# Designing a minibinder against a putative restriction endonuclease domain

The target is a putative restriction endonuclease domain-containing protein from Chloroflexota, possibly only one domain of it. The site poses a mixed chemical problem. A helix carries A119, H120, R122, G123, I124, E127 and L128, and beside it lie strands and loops bearing Y151, Y157, W158 and M160. Greasy and aromatic surface is therefore interleaved with acids (E33, E127) and bases (K118, R122, R147, R161). A binder has to cover the first without stranding the charges of the second.

The binder is an 87-residue minibinder, numbered from its first residue. Every structure and every binding outcome below was computed, not measured.

Target sequence: MGIQHGQQKERISLAEFFALVESDPEHRYEYIEGYAYMMTGGTPDHSIIGANMNRILGEQLRKRPCIVYNSDVYVELADKTSCLCPDASVSCDRRDRHAVKVIHFPCVVAEVLSSGTKAHDRGIKSELYQNIPTVQEILFIDTQVMRIQLYRRETDYWTMRNFTQGDTLELTSVGVHFPVVEVYEKTTFDNTFADEE

Starting binder sequence: MRRVYLVIEAVDAERKTVTATVSTDDGEEEVTFPLKDKKDKKPAKLKIVPKSVKGNKLSVTLKSKKTKRRVYVSVVGNEVRIYPLTL

Backbone model:
């Protein structure tokens, strides 16, 4: 999900943002530094990748005290300046256990990029997620090429690494690992599925 | 103050180069620069000043008169270490 051009022109409060969300169930919004942004609808590949990522996380975390959320649950920054809906997030923190719409303490977030997502949008979201102290790993999953970009928190810096076809990615914060091709199963990148009917 | 983002796209460990997208309010530009102390003048309006102090650490000074951002980047193997600083 990327930042859309349909930016609201006025600064609004967080309370006004959630009122907007409730008043327009046909669209998804994100709140970034006082402004609401309407999200574009995803492609079938975007949807499949999001579903695959949620399945991979959900399956491997079945026996851990961790909950995997899709984009229906917001991740809210502590200073209340921003509220994002990543395509997948993982919280192993008891404080999020009974969340209704919002979590605050995810350890992993994953964004499935749309074809219109630009480096500026990735830069903004990367910085926002990095400012959530519990977040250890951030994934940006491309839909135009088979590539996953992993940001990982270290003590004094973040690392970034690209993973492509043939690679296996590990989320060390939660002990999850998977081949890149599993995220892209049944998409247009998956020749084995496309060839079978 | 306007924000400028440096988004690392790739690293080529054999050539010792980093490819990044520099994003400003005026648009985006992809640049490739070496990790060594060798300065390269890029054709865009943005000045990239690579600096290696210890272990391939780079600082990047963006030359827009209205926007300044300094980001330190170093590369270790196939990993990029990013030390964002606010001006």
């Amino acid at each position: 999900m990327g930042i859309q051009h349909g930016q609201q022109k006025e600064r609004i409060s967080l309370a006004e943002f959630f009122a907007l969300v409730e008043s327009d169930p046909e669209h998804r919004y994100e709140y970034i530094e006082g402004y609401a942004y309407m999200m574009t609808g995803g492609t079938p590949d975007h949807s499949i990748i999001g579903a695959n990522m949620n399945r991979i996380l959900g399956e491997q975390l079945r026996k851990r005290p961790c909950i995997v959320y899709n984009s229906d649950v917001y991740v809210e920054l502590a200073d209340k300046t921003s509220c994002l809906c990543p395509d997948a997030s993982v919280s192993c923190d008891r404080r999020d256990r009974h969340a209704v719409k919002v979590i605050h303490f995810p350890c992993v977030v994953a964004e499935v990029l749309s074809s219109g997502t630009k480096a500026h949008d990735r830069g903004i979201k990367s910085e926002l997620y990095q400012n959530i102290p519990t977040v250890q790993e951030i994934l940006f999953i491309d839909t135009q090429v088979m590539r996953i970009q992993l940001y990982r928190r270290e003590t004094d810096y973040w690392t970034m690494r690209n993973f492509t076809q043939g690679d296996t990615l590990e989320l060390t914060s939660v002990g999850v690992h998977f081949p890149v091709v599993e995220v892209y199963e049944k998409t247009t990148f998956d020749n084995t599925f496309a060839d079978e009917e | 103050m306007r924000r400028v983002y440096l988004v690392i796209e790739a690293v080529d460990a054999e050539r010792k180069t980093v490819t990044a997208t520099v994003s400003t309010d005026d648009g985006e530009e992809e640049v490739t620069f070496p990790l060594k102390d060798k300065k390269d003048k890029k054709p865009a309006k943005l000045k990239i000043v690579p600096k290696s102090v210890k272990g391939n650490k780079l600082s990047v000074t963006l030359k827009s008169k209205k926007t300044k951002r300094r980001v330190y980047v170093s590369v270790v193997g196939n990993e990029v270490r990013i030390y964002p600083l606010t001006l």

The starting design had no reliable modelled pose, so the early baseline's contacts are unknown.

## 1. Y5E and I82D

This mutant changed two binder strand residues: Y5 in the first strand became glutamate, and I82 in the last became aspartate. What either had touched was unclear.

The mutant is predicted to bind more weakly, so the baseline stayed as it was. It had no reliable pose either. Both swaps replaced a large, mostly hydrophobic side chain with an acid, which probably cost greasy contact, but the two effects cannot be separated.

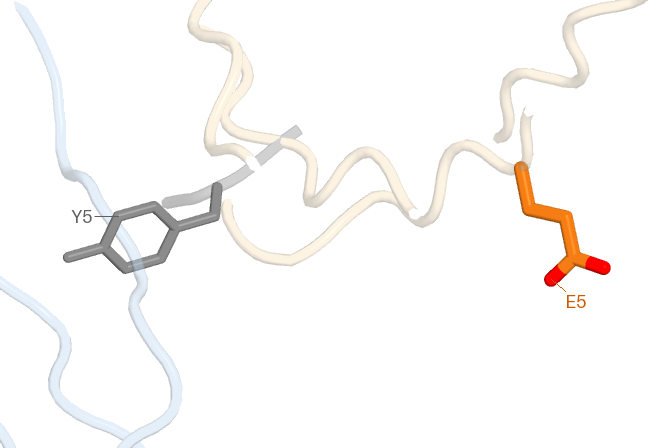
Y5E on the binder, with the old side chain in gray and the new one in orange; no target residue (blue) is close enough to be drawn. The close-ups each come from a single predicted structure, whose polar contacts are dashed; the text follows the consensus of the predictions, so the two can differ.

## 2. I8M, E79D and V80F

Three strand residues changed together: I8 in the first strand, and E79 and V80 in the last. Their earlier contacts were again unknown.

Predicted binding was unchanged, and the baseline was kept. In the new model, M8 lightly touched the target's Q149, Y151 and M160. D79 formed a salt bridge with R161, and F80 packed against M160 while its backbone hydrogen-bonded to that residue's backbone. These contacts look favorable, and they do not explain why the mutant gained nothing.

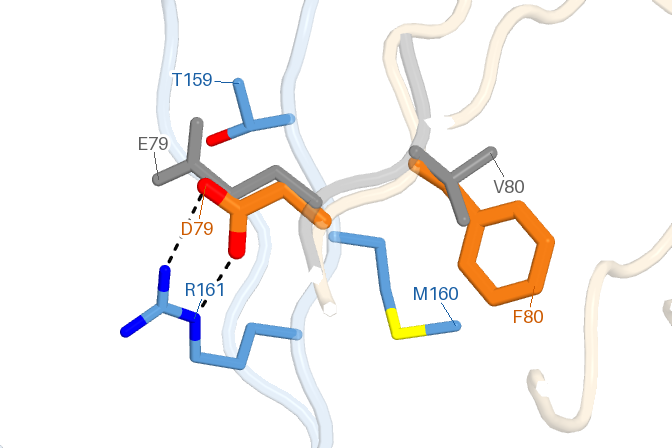
V80F and E79D on the binder, near target residues T159, M160 and R161.

## 3. V7F, E9I and S23L

Here V7 and E9 in the first strand became phenylalanine and isoleucine, and S23 in the second strand became leucine. The baseline still offered no dependable contacts for comparison.

This mutant comes out behind in the prediction and was not carried forward. Its pose was unreliable too. E9I removed a negative charge from a binder facing several basic residues, a plausible cost, though any of the three swaps could be responsible.

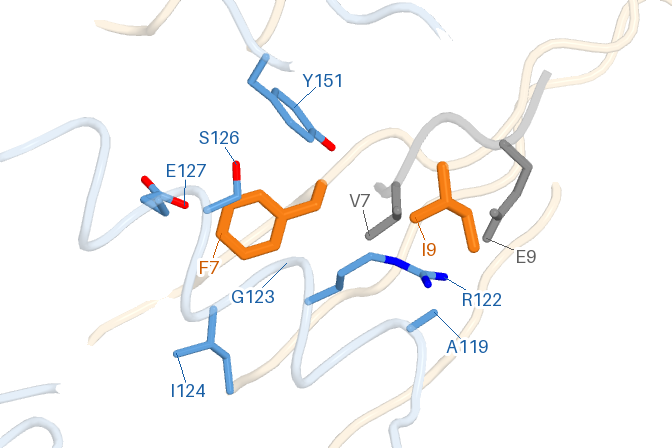
V7F and E9I on the binder, near target residues A119, R122, G123, I124, S126, E127 and Y151.

## 4. A10S

A single swap put a small polar serine in place of A10, in the first strand. The alanine's contacts were unknown.

By the model, the change made no real difference, and the baseline stood. S10 only grazed the target's M160 and N162, contact probably too slight to matter much.

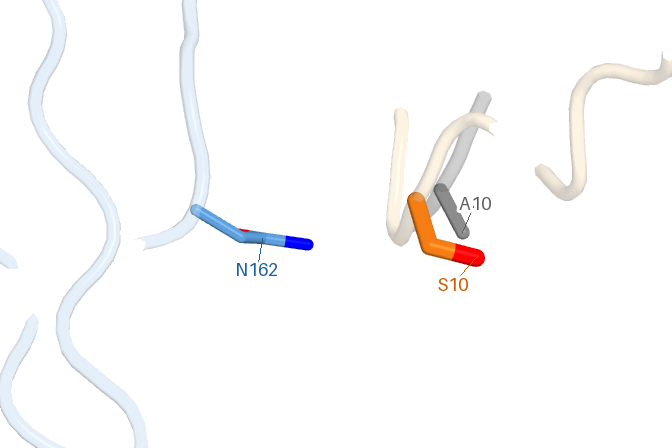
A10S on the binder, near target residue N162.

## 5. E28M

E28, in the third strand, became methionine, which is similar in length but uncharged. Its earlier contacts could not be read.

The modelled interaction gets weaker, so glutamate remained in the baseline. The mutant had no trustworthy pose. Methionine lacks glutamate's charge and its capacity for strong hydrogen bonds, a likely reason for the loss.

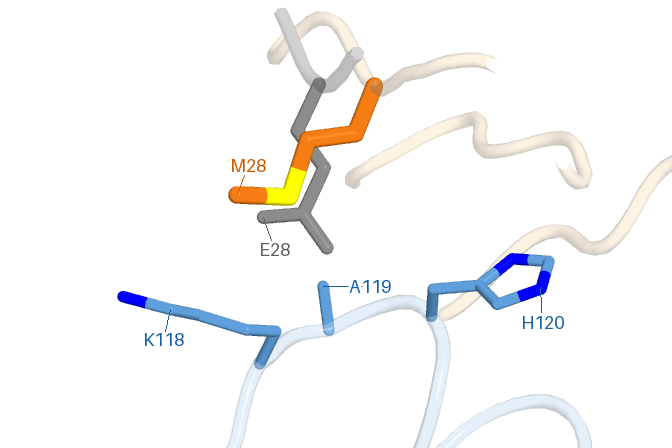
E28M on the binder, near target residues K118, A119 and H120.

## 6. A10S, V11I and V80A

A10S returned, now joined by V11I in the first strand and V80A in the last. The baseline contacts of all three were unknown.

This mutant is predicted to bind more tightly, and it became the new baseline. S10 lightly touched N162, I11 lightly touched M160, and A80 paired with M160 through a backbone-to-backbone hydrogen bond. Since A10S alone had changed nothing, the gain probably depended on V11I, V80A or the combination, which this mutant cannot resolve.

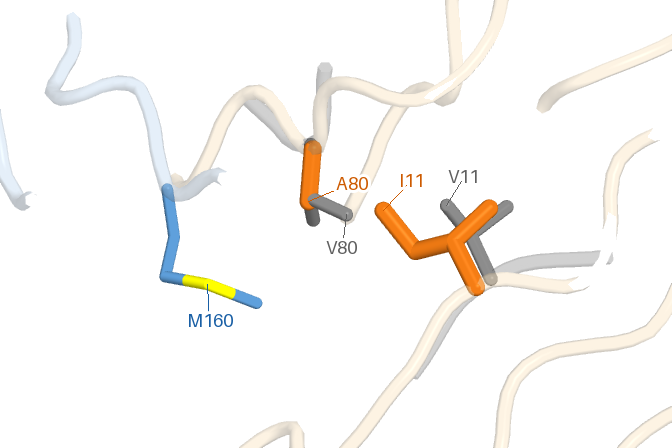
V80A and V11I on the binder, near target residue M160.

## 7. Y5A and E79Y

With a usable pose, the old contacts could now be read. Y5 packed against H120, G123 and I124 on the target helix and hydrogen-bonded to E127, while E79 packed against T159. The mutant cut Y5 back to alanine and made E79 a tyrosine.

Predicted binding was greatly reduced, and the baseline did not move. No reliable pose remained. Alanine can supply neither the tyrosine's aromatic surface nor its hydrogen bond, which may account for much of the loss, but E79Y was changed alongside it.

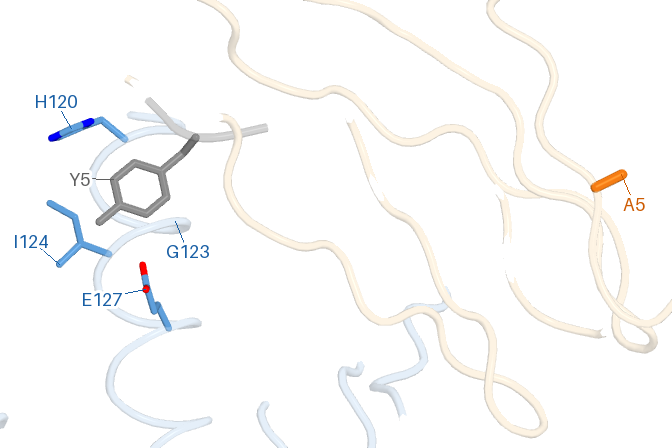
Y5A on the binder, laid onto the earlier design's pose, near target residues H120, G123, I124 and E127.

## 8. T24S and P34D

T24 in the second strand became serine, and P34 in the third became aspartate. Neither old residue had a steady contact with the target.

The mutant comes out far ahead in the prediction, and both swaps entered the baseline. S24 now lightly touched H120, and the unchanged neighbor D25 gained a hydrogen bond to the same histidine. D34 still touched nothing. The smaller serine may have let this part of the binder settle better against H120, though P34D's share is unknown.

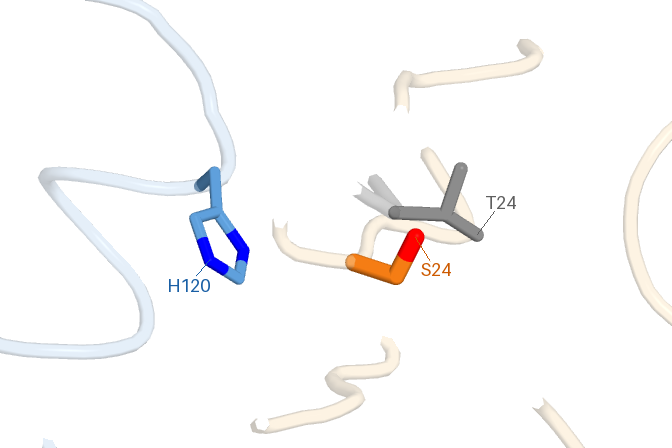
T24S on the binder, near target residue H120.

## 9. R3K

R3, in the loop leading into the first strand, formed salt bridges with both E33 and E127. This swap replaced it with lysine, the other long basic residue.

Predicted binding held steady, and arginine stayed in the baseline. K3 kept the bridge to E127 but lost the one to E33. Preserving the positive charge probably limited the damage.

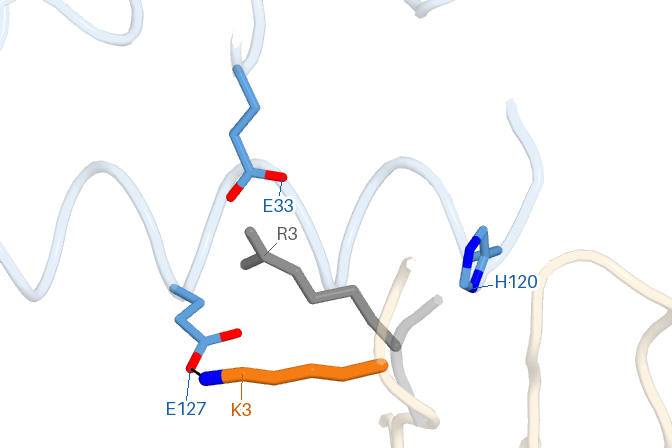
R3K on the binder, near target residues E33, H120 and E127.

## 10. K57E and N78D

K57, in the fifth strand, had no steady contact with the target. N78, in the loop before the last strand, lightly touched M160 and R161. Both became acids.

The mutant is more likely to bind, by the model, and its two swaps joined the baseline. E57 remained clear of the target, and D78 had the same light contacts as before. A negative charge near R161 could help, but the contacts alone do not settle which swap mattered.

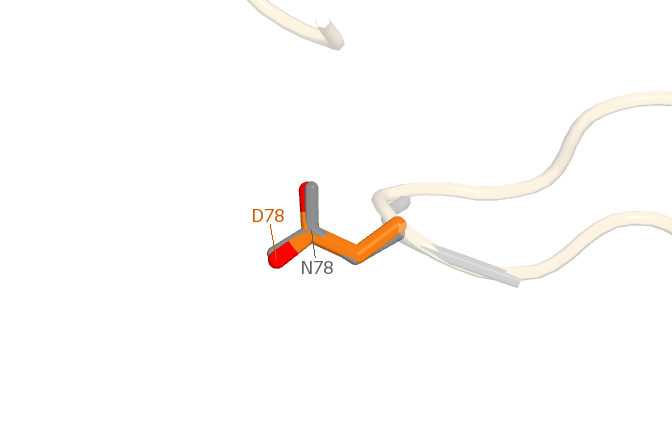
N78D on the binder, with no target residue close enough to be drawn.

## 11. R3K and R69F

R3K was tried again, this time with R69F in the sixth strand. In the current baseline, R3 bridged to E33 and packed against I124, while R69 formed a salt bridge with E127.

The modelled interaction gets weaker, so both arginines were retained. K3 only brushed H120, and F69 had no steady contact. The pair lost salt bridges to both target acids, which likely hurt, without showing which loss counted more.

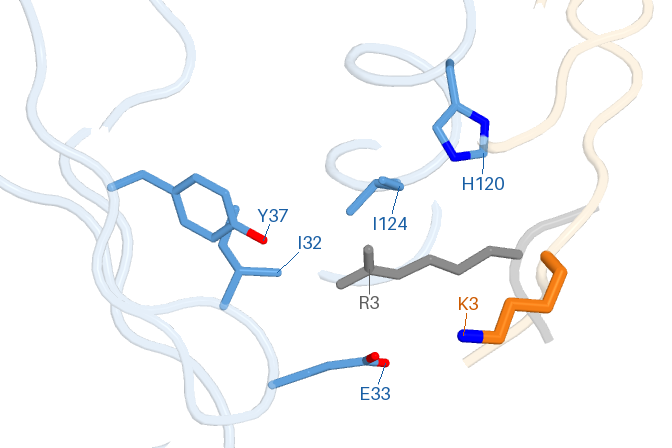
R3K on the binder, near target residues I32, E33, Y37, H120 and I124.

## 12. S23L, D25Q and E28F

These three residues lined the K118 to H120 stretch of the target. S23 packed against H120 and hydrogen-bonded to it; D25 hydrogen-bonded to it through both backbone and side chain. E28 packed on K118 and A119, and its side chain hydrogen-bonded to the backbone of A119 and H120. They became leucine, glutamine and phenylalanine.

The mutant is predicted to bind far more weakly, leaving the baseline in place. Its pose was no longer reliable. Together the swaps removed two negative charges and much hydrogen-bonding capacity beside a polar stretch, a probable cause that cannot be pinned on one residue.

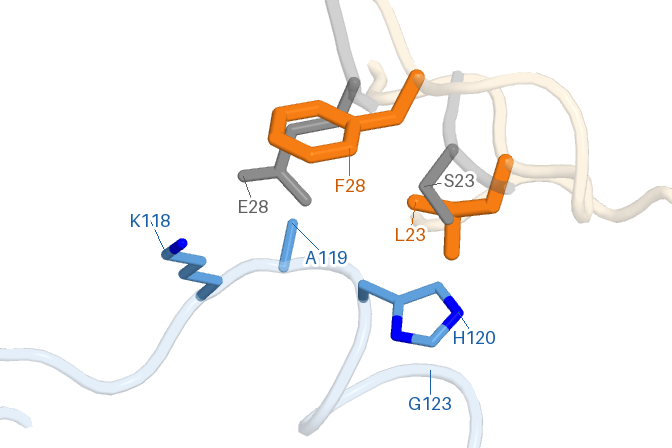
S23L and E28F on the binder, near target residues K118, A119, H120 and G123.

## 13. S24T, E28D and A80V

The same region was revisited with gentler changes. S24 made a backbone hydrogen bond to H120, E28 had the contacts just described, and A80 paired with M160 through its backbone. The swaps were to threonine, aspartate and valine.

Predicted binding is reduced, and the baseline was left alone. T24 and D28 kept only light contacts. V80 held its backbone bond and added packing on M160, and R3 gained a salt bridge with E127. Aspartate has glutamate's charge but a shorter reach, which may explain D28's weakened contacts; the overall loss still belongs to all three swaps.

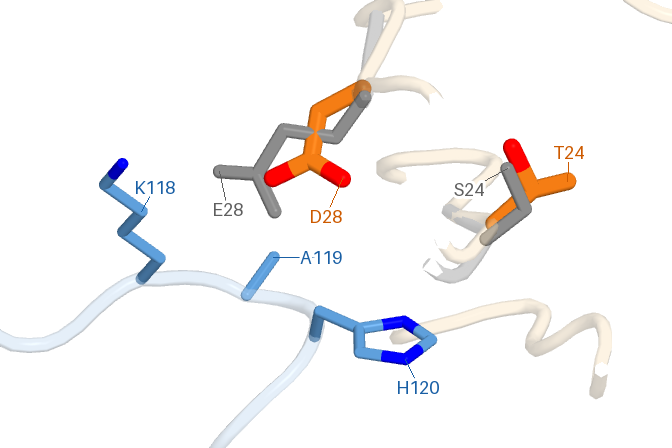
E28D and S24T on the binder, near target residues K118, A119 and H120.

## 14. S59D

S59, in the fifth strand, had no steady contact with the target. This lone swap made it an aspartate.

The prediction favors this mutant over its predecessor, and D59 was carried forward. It touched nothing on the target either, although M1, at the far end of the chain, now packed against E127. The contacts do not explain how the swap helped.

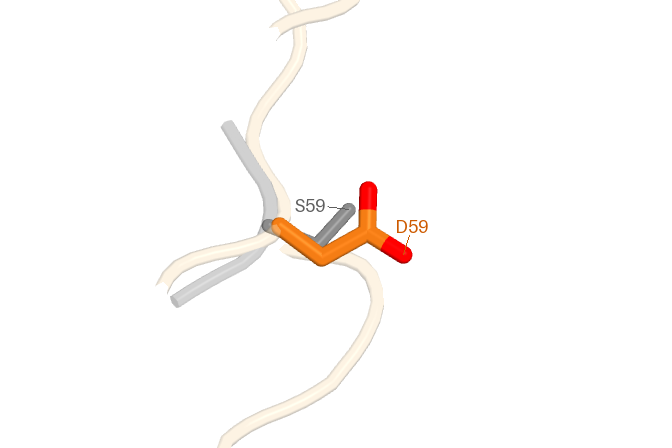
S59D on the binder, with no target residue close enough to be drawn.

## 15. R3E

R3 bridged to E33 and packed on I124. This single swap reversed its charge.

The mutant is less likely to bind, by the model, and R3 stayed. E3 merely skimmed H120. M1's packing on E127 disappeared, as did the backbone hydrogen bonds from S24 and D25 to H120. An acid facing E33 and E127 probably meets repulsion where arginine found attraction.

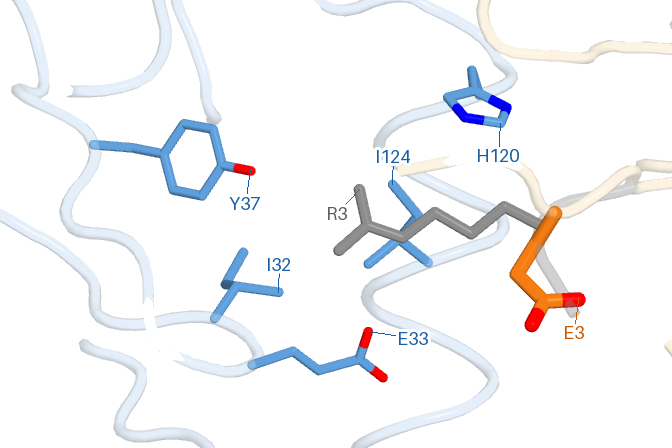
R3E on the binder, near target residues I32, E33, Y37, H120 and I124.

## The final design

The overall best is the baseline after S59D. It carries A10S, V11I, T24S, P34D, K57E, S59D, N78D and V80A, and it is predicted to bind far more tightly than the starting design, with a confident modelled interface.

Final binder sequence: MRRVYLVIESIDAERKTVTATVSSDDGEEEVTFDLKDKKDKKPAKLKIVPKSVKGNELDVTLKSKKTKRRVYVSVVGDEARIYPLTL

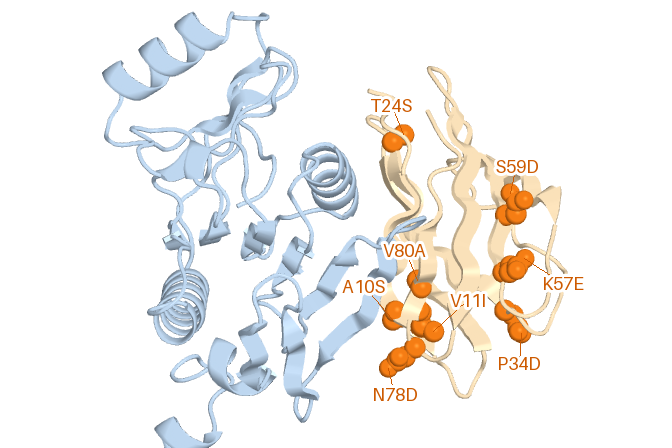
The whole final complex, with the target in pale blue, the binder in pale orange and the side chains that differ from the start shown as orange spheres.

## What this target wants from a binder

The predictions favor a binder that meets the target helix with its first strand and the loop before it. Position 3 wants a basic side chain near E33 and E127: lysine alone was tolerated, while glutamate alone was costly. Position 5 appears to want tyrosine, which packs along the helix and hydrogen-bonds to E127; glutamate and alanine both came with losses, each time beside another swap. E9, which bridges to R122 in the final model, and R69, which bridges to E127, also look worth keeping, on similarly shared evidence.

Around H120, small polar residues at 23 and 24 and an aspartate at 25 suit the modelled contacts. Leucine at 23 appeared only in losing combinations. Position 28 wants glutamate: methionine alone weakened the prediction, and phenylalanine and the shorter aspartate appeared in mutants that also fell behind.

Along the last strand, an acid at 78 sits well beside R161, with which it forms a salt bridge in the final model. Alanine at 80 is compatible with backbone pairing to M160, though bulkier residues made that bond too, so its advantage is unproven. I82 packs on Y151, and an acid there is a doubtful choice. Finally, the gain from S59D is a reminder that positions away from the interface can matter to the prediction even when no contact shows why.